# Nanobody replacements at a helical surface of SmtB

The nanobody covers a largely helical surface of SmtB, an HTH-type transcriptional repressor from Clostridia. Two stretches of the target chain form this surface, where a strip of leucine and valine side chains lies beside a more polar area of lysines, acidic residues and asparagine.

Target sequence: MNQDDLAVKIFKALGHPVRFKIMKFLCNGPKCVCKLNEEFEYSQANLSQHLRILKDAGLVKNEKVGLEVHYRLYNDNVKNIVDNVEKYVLDYVNNIKETGLV

Starting nanobody sequence: EVQLLESGGGEVQPGGSLRLSCAASGFTLSGYFMSWYRQAPGKQREWVSVIYSAGSTDYAESVKGRFTISRDNAKNTLYLQMSSLRAEDTAVYYCARLDPTADGDVLASWGQGTLVTVKP

In silico complex, binder last:
């Protein structure tokens, strides 16, 4: 796997509504699987499969804390990816505002 | 259902401080970038500040250094700490969640607003 293949794998992992929402939720600190289930249960998603995809792409890591499994963003660089995407979304929204935002 | 309720407005002297609150329900506030806007009488609504899911913030140049946006995730509440208030800060302040729509527009979820009056 070359550098571009890994980069593409990262973008493919982020390119799902449920997985991007998980990434945003984890920006606020580590979360146990129980808390993730509460947040995403109505999304009809297989949470464990989504977490595995994110972990395999190097975007999240997990650890056991007692009897629970906790997930967190892999590092601050990953947090910056999420942050920069949201900043660009706001820029996009602001460009639309010149044409029709109330 | 998405609901936003602003509070904390009032009358204040120039140079004074106020803290605005925005209680969110129907969604987890920290999962979205959240903004403050304001509208002075006879003027267009203008952007004031944003906090992103990762916790970084941005401000309009006119309020930079005087206003601080923050959130309390446990209370699902957004804040705007305003200091060094000036007469030009007089406006109704709104918190908002902005979602782009498929037709290239923006769906904004607004509260009712809270009035801040800075006496001349």
């Amino acid at each position: 796997m070359n550098q571009d293949d890994l980069a593409v794998k990262i973008f493919k992992a982020l390119g799902h509504p449920v997985r991007f929402k998980i990434m945003k939720f984890l920006c606020n600190g580590p979360k146990c699987v129980c808390k993730l289930n509460e947040e995403f249960e109505y999304s009809q998603a297989n949470l464990s499969q989504h977490l595995r995809i994110l972990k395999d792409a190097g975007l999240v890591k997990n650890e056991k804390v007692g009897l629970e499994v906790h997930y967190r963003l892999y590092n601050d660089n990953v947090k910056n990816i999420v942050d920069n995407v949201e900043k660009y979304v706001l820029d996009y929204v602001n460009n639309i505002k010149e044409t029709g935002l109330v | 259902e998405v609901q936003l309720l602003e509070s904390g407005g009032g009358e204040v002297q120039p140079g004074g401080s106020l803290r605005l609150s925005c209680a969110a329900s129907g969604f987890t506030l920290s999962g979205y970038f959240m903004s403050w806007y304001r509208q002075a009488p006879g003027k267009q609504r203008e952007w004031v500040s944003v906090i992103y899911s990762a916790g970084s913030t941005d401000y309009a140049e006119s309020v930079k250094g005087r206003f601080t946006i923050s959130r309390d995730n446990a209370k699902n509440t957004l804040y705007l700490q305003m200091s060094s208030l000036r007469a030009e800060d007089t406006a109704v302040y709104y918190c908002a969640r902005l979602d782009p729509t498929a037709d290239g527009d923006v769906l904004a979820s607004w509260g009712q607003g809270t009035l801040v009056t800075v006496k001349p």

All structures here are computed, and every binding outcome is a prediction drawn from them rather than a measurement. Residues are numbered sequentially along each chain, not by an antibody scheme.

In the starting model, CDR1 of the binder hydrogen-bonds to target K24, N28 and E39. In CDR2, S53 bonds to target E86 and S56 to target D83. Binder F33, V50 and Y52 gather around target L90, and CDR3 rests on target V93. Each mutant is made from the baseline, the best design so far, and compared with it. All replacements are in the binder.

## Mutant 1: Y32G

The binder with Y32G is predicted to outbind the baseline, here the starting design. The CDR1 tyrosine only grazes target E86, and the glycine has similarly faint contact with target K24 and E86. The hydrogen bond from binder T28 to target E39 is lost, so the contacts do not explain the gain. Removing a bulky, little-used ring may let the loop settle more comfortably. Y32G is carried forward.

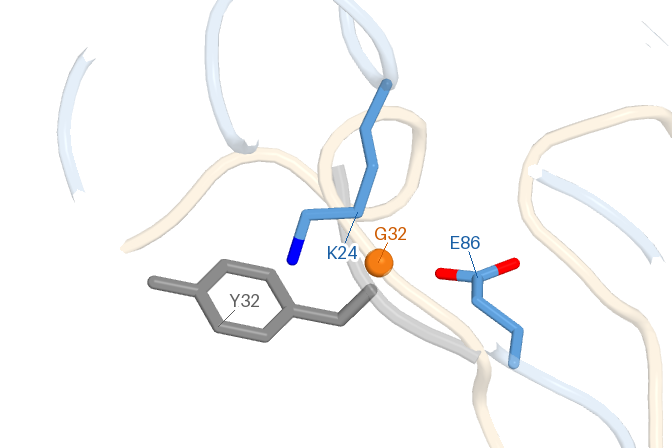
Y32G near target K24 and E86, with the old side chain in gray, the new residue in orange and target residues in blue. Dashes in these pictures mark polar contacts in a single prediction; only those that persist from model to model count as bonds in the text.

## Mutant 2: D58Y

Against the baseline, D58Y is predicted to leave the nanobody a poorer binder. The CDR2 aspartate lies at the edge of the interface, just brushing target K87. The tyrosine mutant cannot be placed reliably on the target, so its contacts are unknown and the cause remains open. D58 stays.

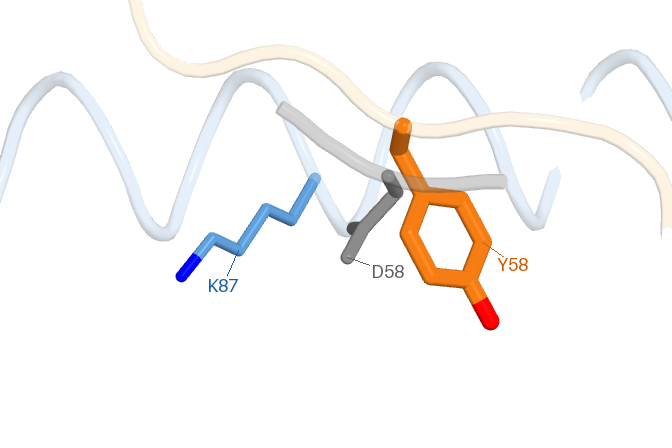
D58Y with target K87.

## Mutant 3: S30T

Predicted engagement of the target by the S30T mutant is essentially unchanged. In the baseline, this CDR1 serine makes only glancing contact with target K24 and N28. Threonine keeps the hydroxyl, adds a methyl group and lies against target F25. The new contact brings no evident advantage, and the baseline keeps serine.

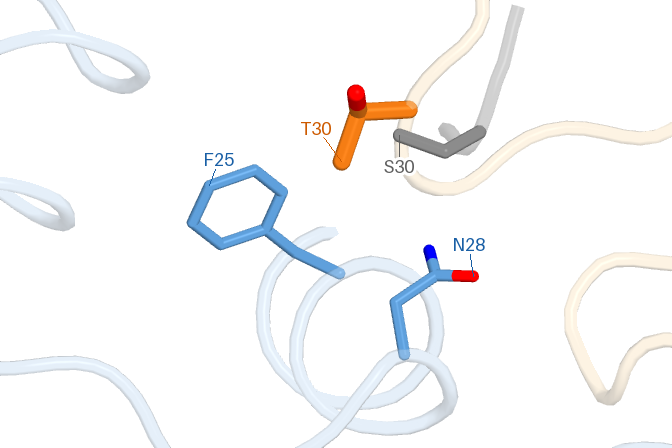
S30T with target F25 and N28.

## Mutant 4: G31L+L98W

The binder with G31L+L98W is expected to outbind the baseline. In CDR1, G31 offers only a backbone hydrogen bond to target K24. Leucine preserves it and adds packing against target K24, F25 and E39, while binder T28 regains its bond to E39. In CDR3, L98 contacts target V93 and L101, whereas tryptophan retains only V93.

The added nonpolar contact at position 31 is a plausible source of the gain, but the replacements arrive together and neither can take sole credit. Both enter the baseline.

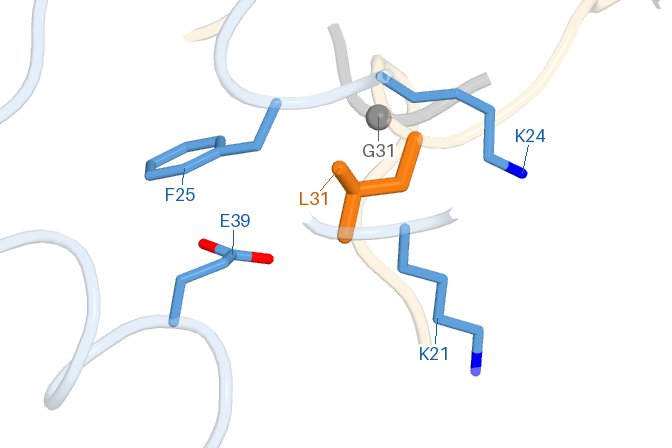
G31L with target K21, K24, F25 and E39.

## Mutant 5: L31V

Against the baseline, L31V is predicted to make the nanobody a better binder. Valine gives up leucine's contact with target E39 and the backbone bond to target K24, but still nestles against K24 and F25 and now meets target K21. Lysines have long hydrocarbon stems, which can form a nonpolar patch with a neighboring phenylalanine. The compact, branched valine may fit that patch better than the longer leucine. V31 is carried forward with G32 and W98.

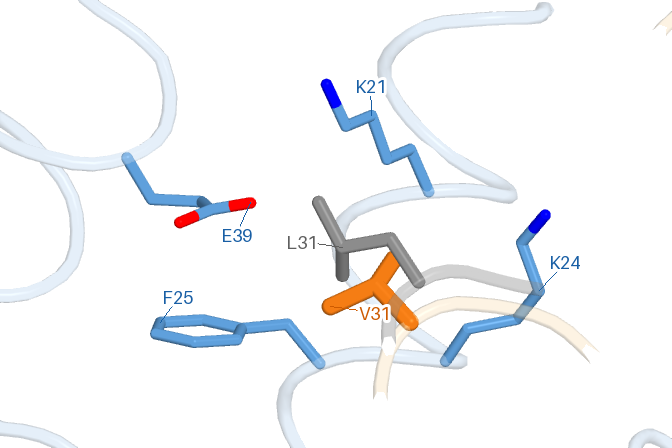
L31V with target K21, K24, F25 and E39.

## Mutant 6: V31L+S56G

Modelled engagement of the target by the V31L+S56G mutant wanes sharply. Leucine recovers the backbone bond to target K24 and the contact with target E39, but loses valine's packing against K21 and K24. In CDR2, glycine removes the hydroxyl through which S56 bonds to target D83. The preceding comparison already favors valine over leucine, and the missing serine bond may add to the cost. Neither replacement is kept.

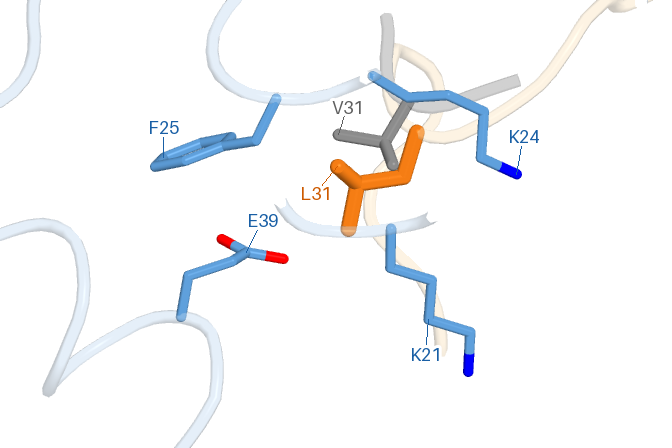
V31L with target K21, K24, F25 and E39.

## Mutant 7: D58Y+W98L

The binder with D58Y+W98L is predicted to underperform the baseline by a wide margin. D58 has no persistent target contact in this baseline, while Y58 leans on target K87. At position 98, tryptophan's packing against target V93 gives way to a leucine that only skims L90 and V93. Binder framework residue W47 also loses contact with target L90. Thinner coverage of the nonpolar strip may contribute, but this pair cannot separate that effect from the tyrosine's. The baseline stands.

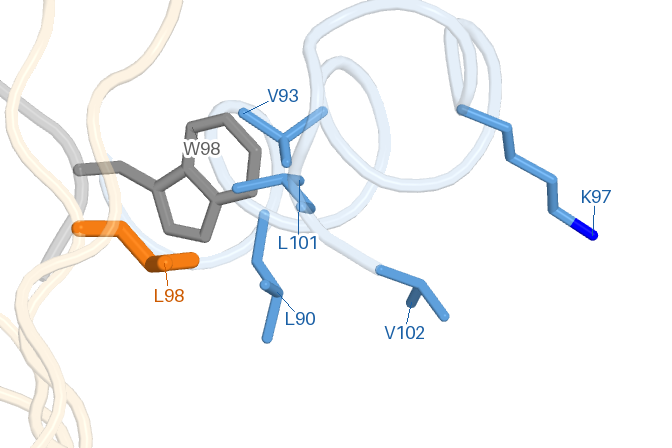
W98L with target L90, V93, K97, L101 and V102.

## Mutant 8: S56G+D58Y

Against the baseline, S56G+D58Y is predicted to leave a far poorer binder. These CDR2 replacements remove both the serine that bonds to target D83 and an aspartate with no lasting partner on the target. The modelling yields no trustworthy arrangement of the complex, so the loss cannot be traced to particular new contacts. Both are set aside.

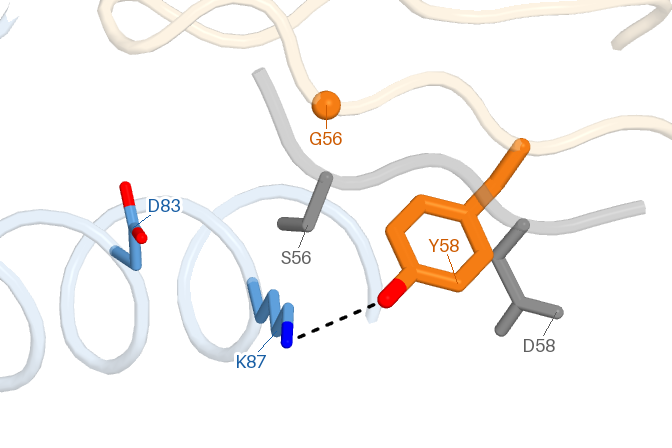
S56G+D58Y with target D83 and K87.

## Mutant 9: D58Y

Computed engagement of the target falls steeply with D58Y alone. Neither aspartate nor tyrosine holds a consistent contact with the target here, so direct contacts do not account for the result. The aspartate might support the shape of CDR2, or its negative charge might suit a lysine-rich surface at a distance. Whatever the cause, D58Y is enough for a large predicted loss, so the paired mutants containing it say little about their other replacements. D58 is retained.

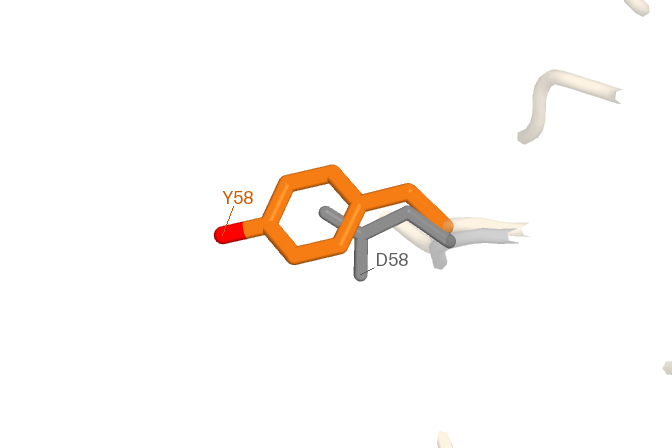
D58Y, with no target residue close enough to be drawn.

## Mutant 10: S56G

The binder with S56G alone is expected to underperform the baseline. Glycine cannot supply serine's side-chain hydrogen bond to target D83 and finds no stable contact in its place. Nearby, binder A54 also stops resting against D83. The serine therefore appears both to satisfy the carboxylate and to hold this turn of CDR2 near the helix, although glycine's flexibility could play a part. S56 stays.

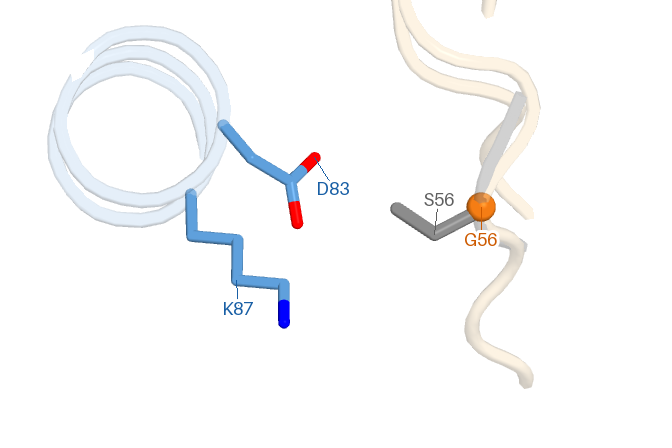
S56G with target D83 and K87.

## Mutant 11: G32Y+D58Y

Against the baseline, G32Y+D58Y is predicted to make the nanobody a much weaker binder. Beforehand, G32 has only marginal contact with target K24 and E86, and D58 has none that persists. With both tyrosines present, no dependable binding geometry emerges. Because D58Y is so costly by itself, the share due to G32Y cannot be read from this pair. Neither is adopted.

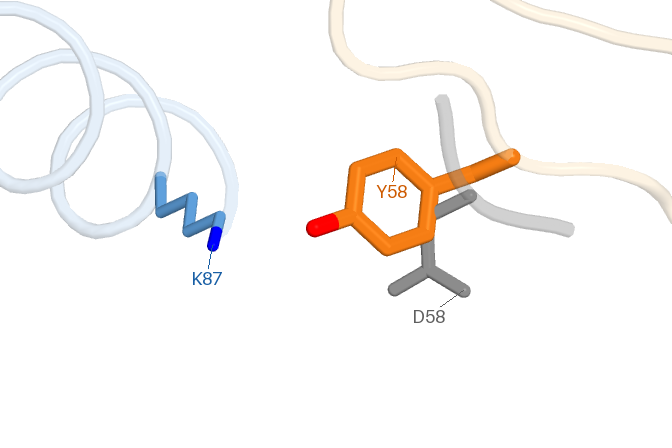
D58Y with target K87.

## Mutant 12: S53Y

Predicted engagement of the target by the S53Y mutant drops greatly. This CDR2 serine is closely surrounded: it sits against target K24 and C27, bonds through its backbone to N28 and E86, and bonds to E86 through its hydroxyl as well. The mutant has no reliable bound model. A reasonable inference is that tyrosine is too large for the site and carries its hydroxyl too far out to stand in for serine's. The baseline is unchanged.

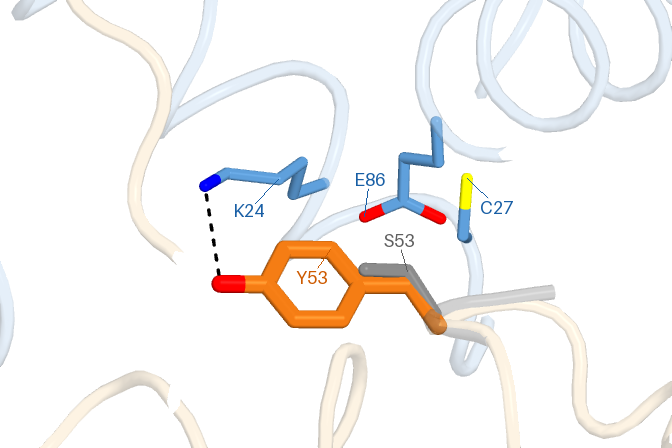
S53Y with target K24, C27 and E86.

## Mutant 13: Y52L

The binder with Y52L is computed to underperform the baseline. The CDR2 tyrosine spans target E86, K87 and L90, whereas leucine reaches only E86 and K87, and the nanobody shifts on the target. Binder T28 gains contact with target F25, and binder P100 with target V89. However, binder F33 loses its backbone bond to target E86, binder Y37 its bond to target N94, and binder W47 its packing against target L90. The broad aromatic ring seems to help set the orientation on which these contacts depend. Y52 is kept.

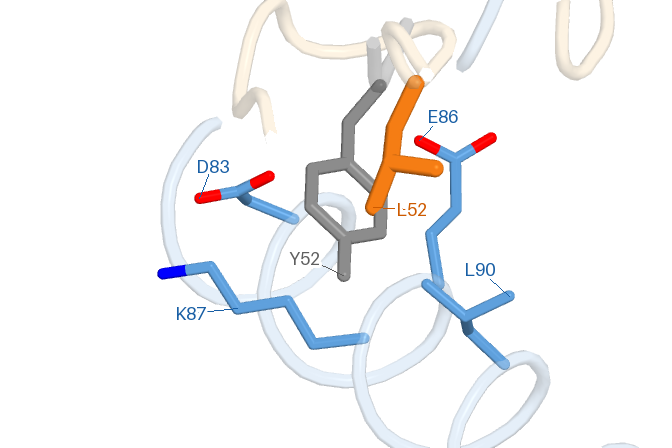
Y52L with target D83, E86, K87 and L90.

## Mutant 14: G32Y

Against the baseline, G32Y alone is predicted to leave a far poorer binder. The restored tyrosine merely brushes target K21, in place of glycine's light contact with K24 and E86. Binder V31 gains a backbone bond to target K24, but the backbone bonds from binder F33 to target E86 and from binder S53 to target N28 disappear. This agrees with the first mutant and suggests that bulk here disturbs the seating of the surrounding backbone. G32 remains.

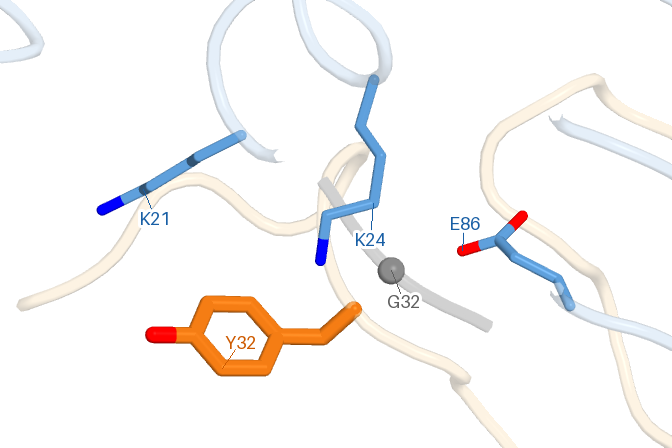
G32Y with target K21, K24 and E86.

## Mutant 15: S53T

Modelled engagement of the target by the S53T mutant wanes. Threonine preserves serine's packing against target K24 and C27 and its bonding to E86. Yet the backbone bond to target N28 is lost, as is the contact between binder A54 and target D83. Even an added methyl group appears to crowd this turn, consistent with the larger penalty for tyrosine. Serine is retained.

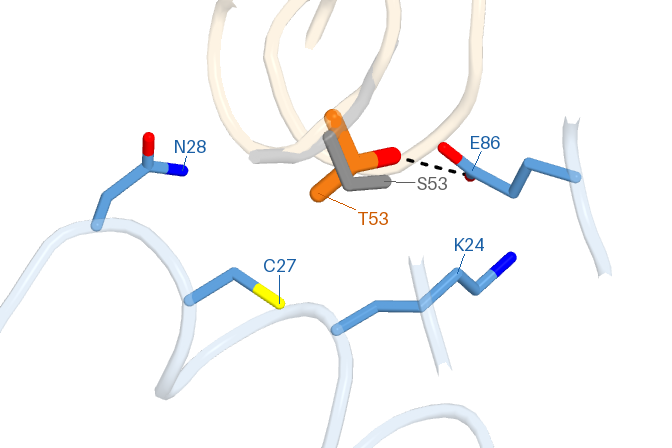
S53T with target K24, C27, N28 and E86.

## Mutant 16: A54V

The binder with A54V is predicted to roughly match the baseline. Alanine and valine at this CDR2 position both lie against target C27, K79 and D83. The site seems to have room for the extra methyl groups, but they reach no new partner. The baseline keeps alanine.

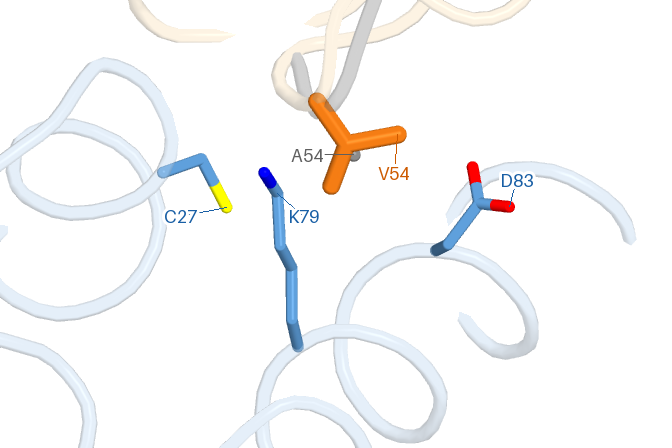
A54V with target C27, K79 and D83.

## The final design: G31V+Y32G+L98W

Mutant 5 is the best design overall. It differs from the start by G31V+Y32G+L98W, is predicted to bind far better, and has a confidently modelled interface.

Final nanobody sequence: EVQLLESGGGEVQPGGSLRLSCAASGFTLSVGFMSWYRQAPGKQREWVSVIYSAGSTDYAESVKGRFTISRDNAKNTLYLQMSSLRAEDTAVYYCARWDPTADGDVLASWGQGTLVTVKP

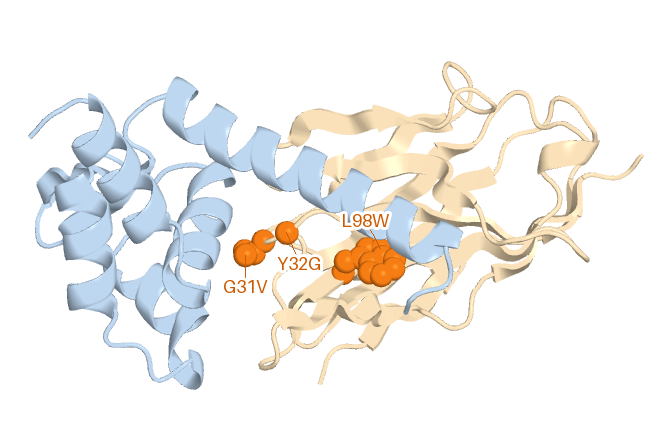
The whole final complex, with the target in pale blue, the binder in pale orange and the side chains that differ from the start as orange spheres.

On the polar part of this target, the predictions favor small binder side chains that allow close hydrogen bonding. Serine suits position 53, facing target E86, and position 56, facing target D83, while position 54 accepts alanine or valine. In CDR1, they favor a compact nonpolar valine at 31, against target K21, K24 and F25, followed by glycine at 32. Position 30 tolerates serine or threonine. The final model also links binder T28 to target E39, and binder S30 and R71 to target N28.

Along the nonpolar strip, the favored design presents broad hydrophobic side chains. Binder F33, W47, V50 and Y52 surround target L90, with tyrosine preferred to leucine at 52, and binder Y37 bonds to nearby target N94. Binder W98 covers target V93, although its contribution is never isolated.

The predictions argue against tyrosine at binder position 32, enlarging S53, stripping the side chain from S56, and exchanging D58 for tyrosine, the last for reasons the contacts leave unclear. Overall, they favor aromatic bulk over the target's nonpolar strip and small residues where the binder's backbone must approach the helices.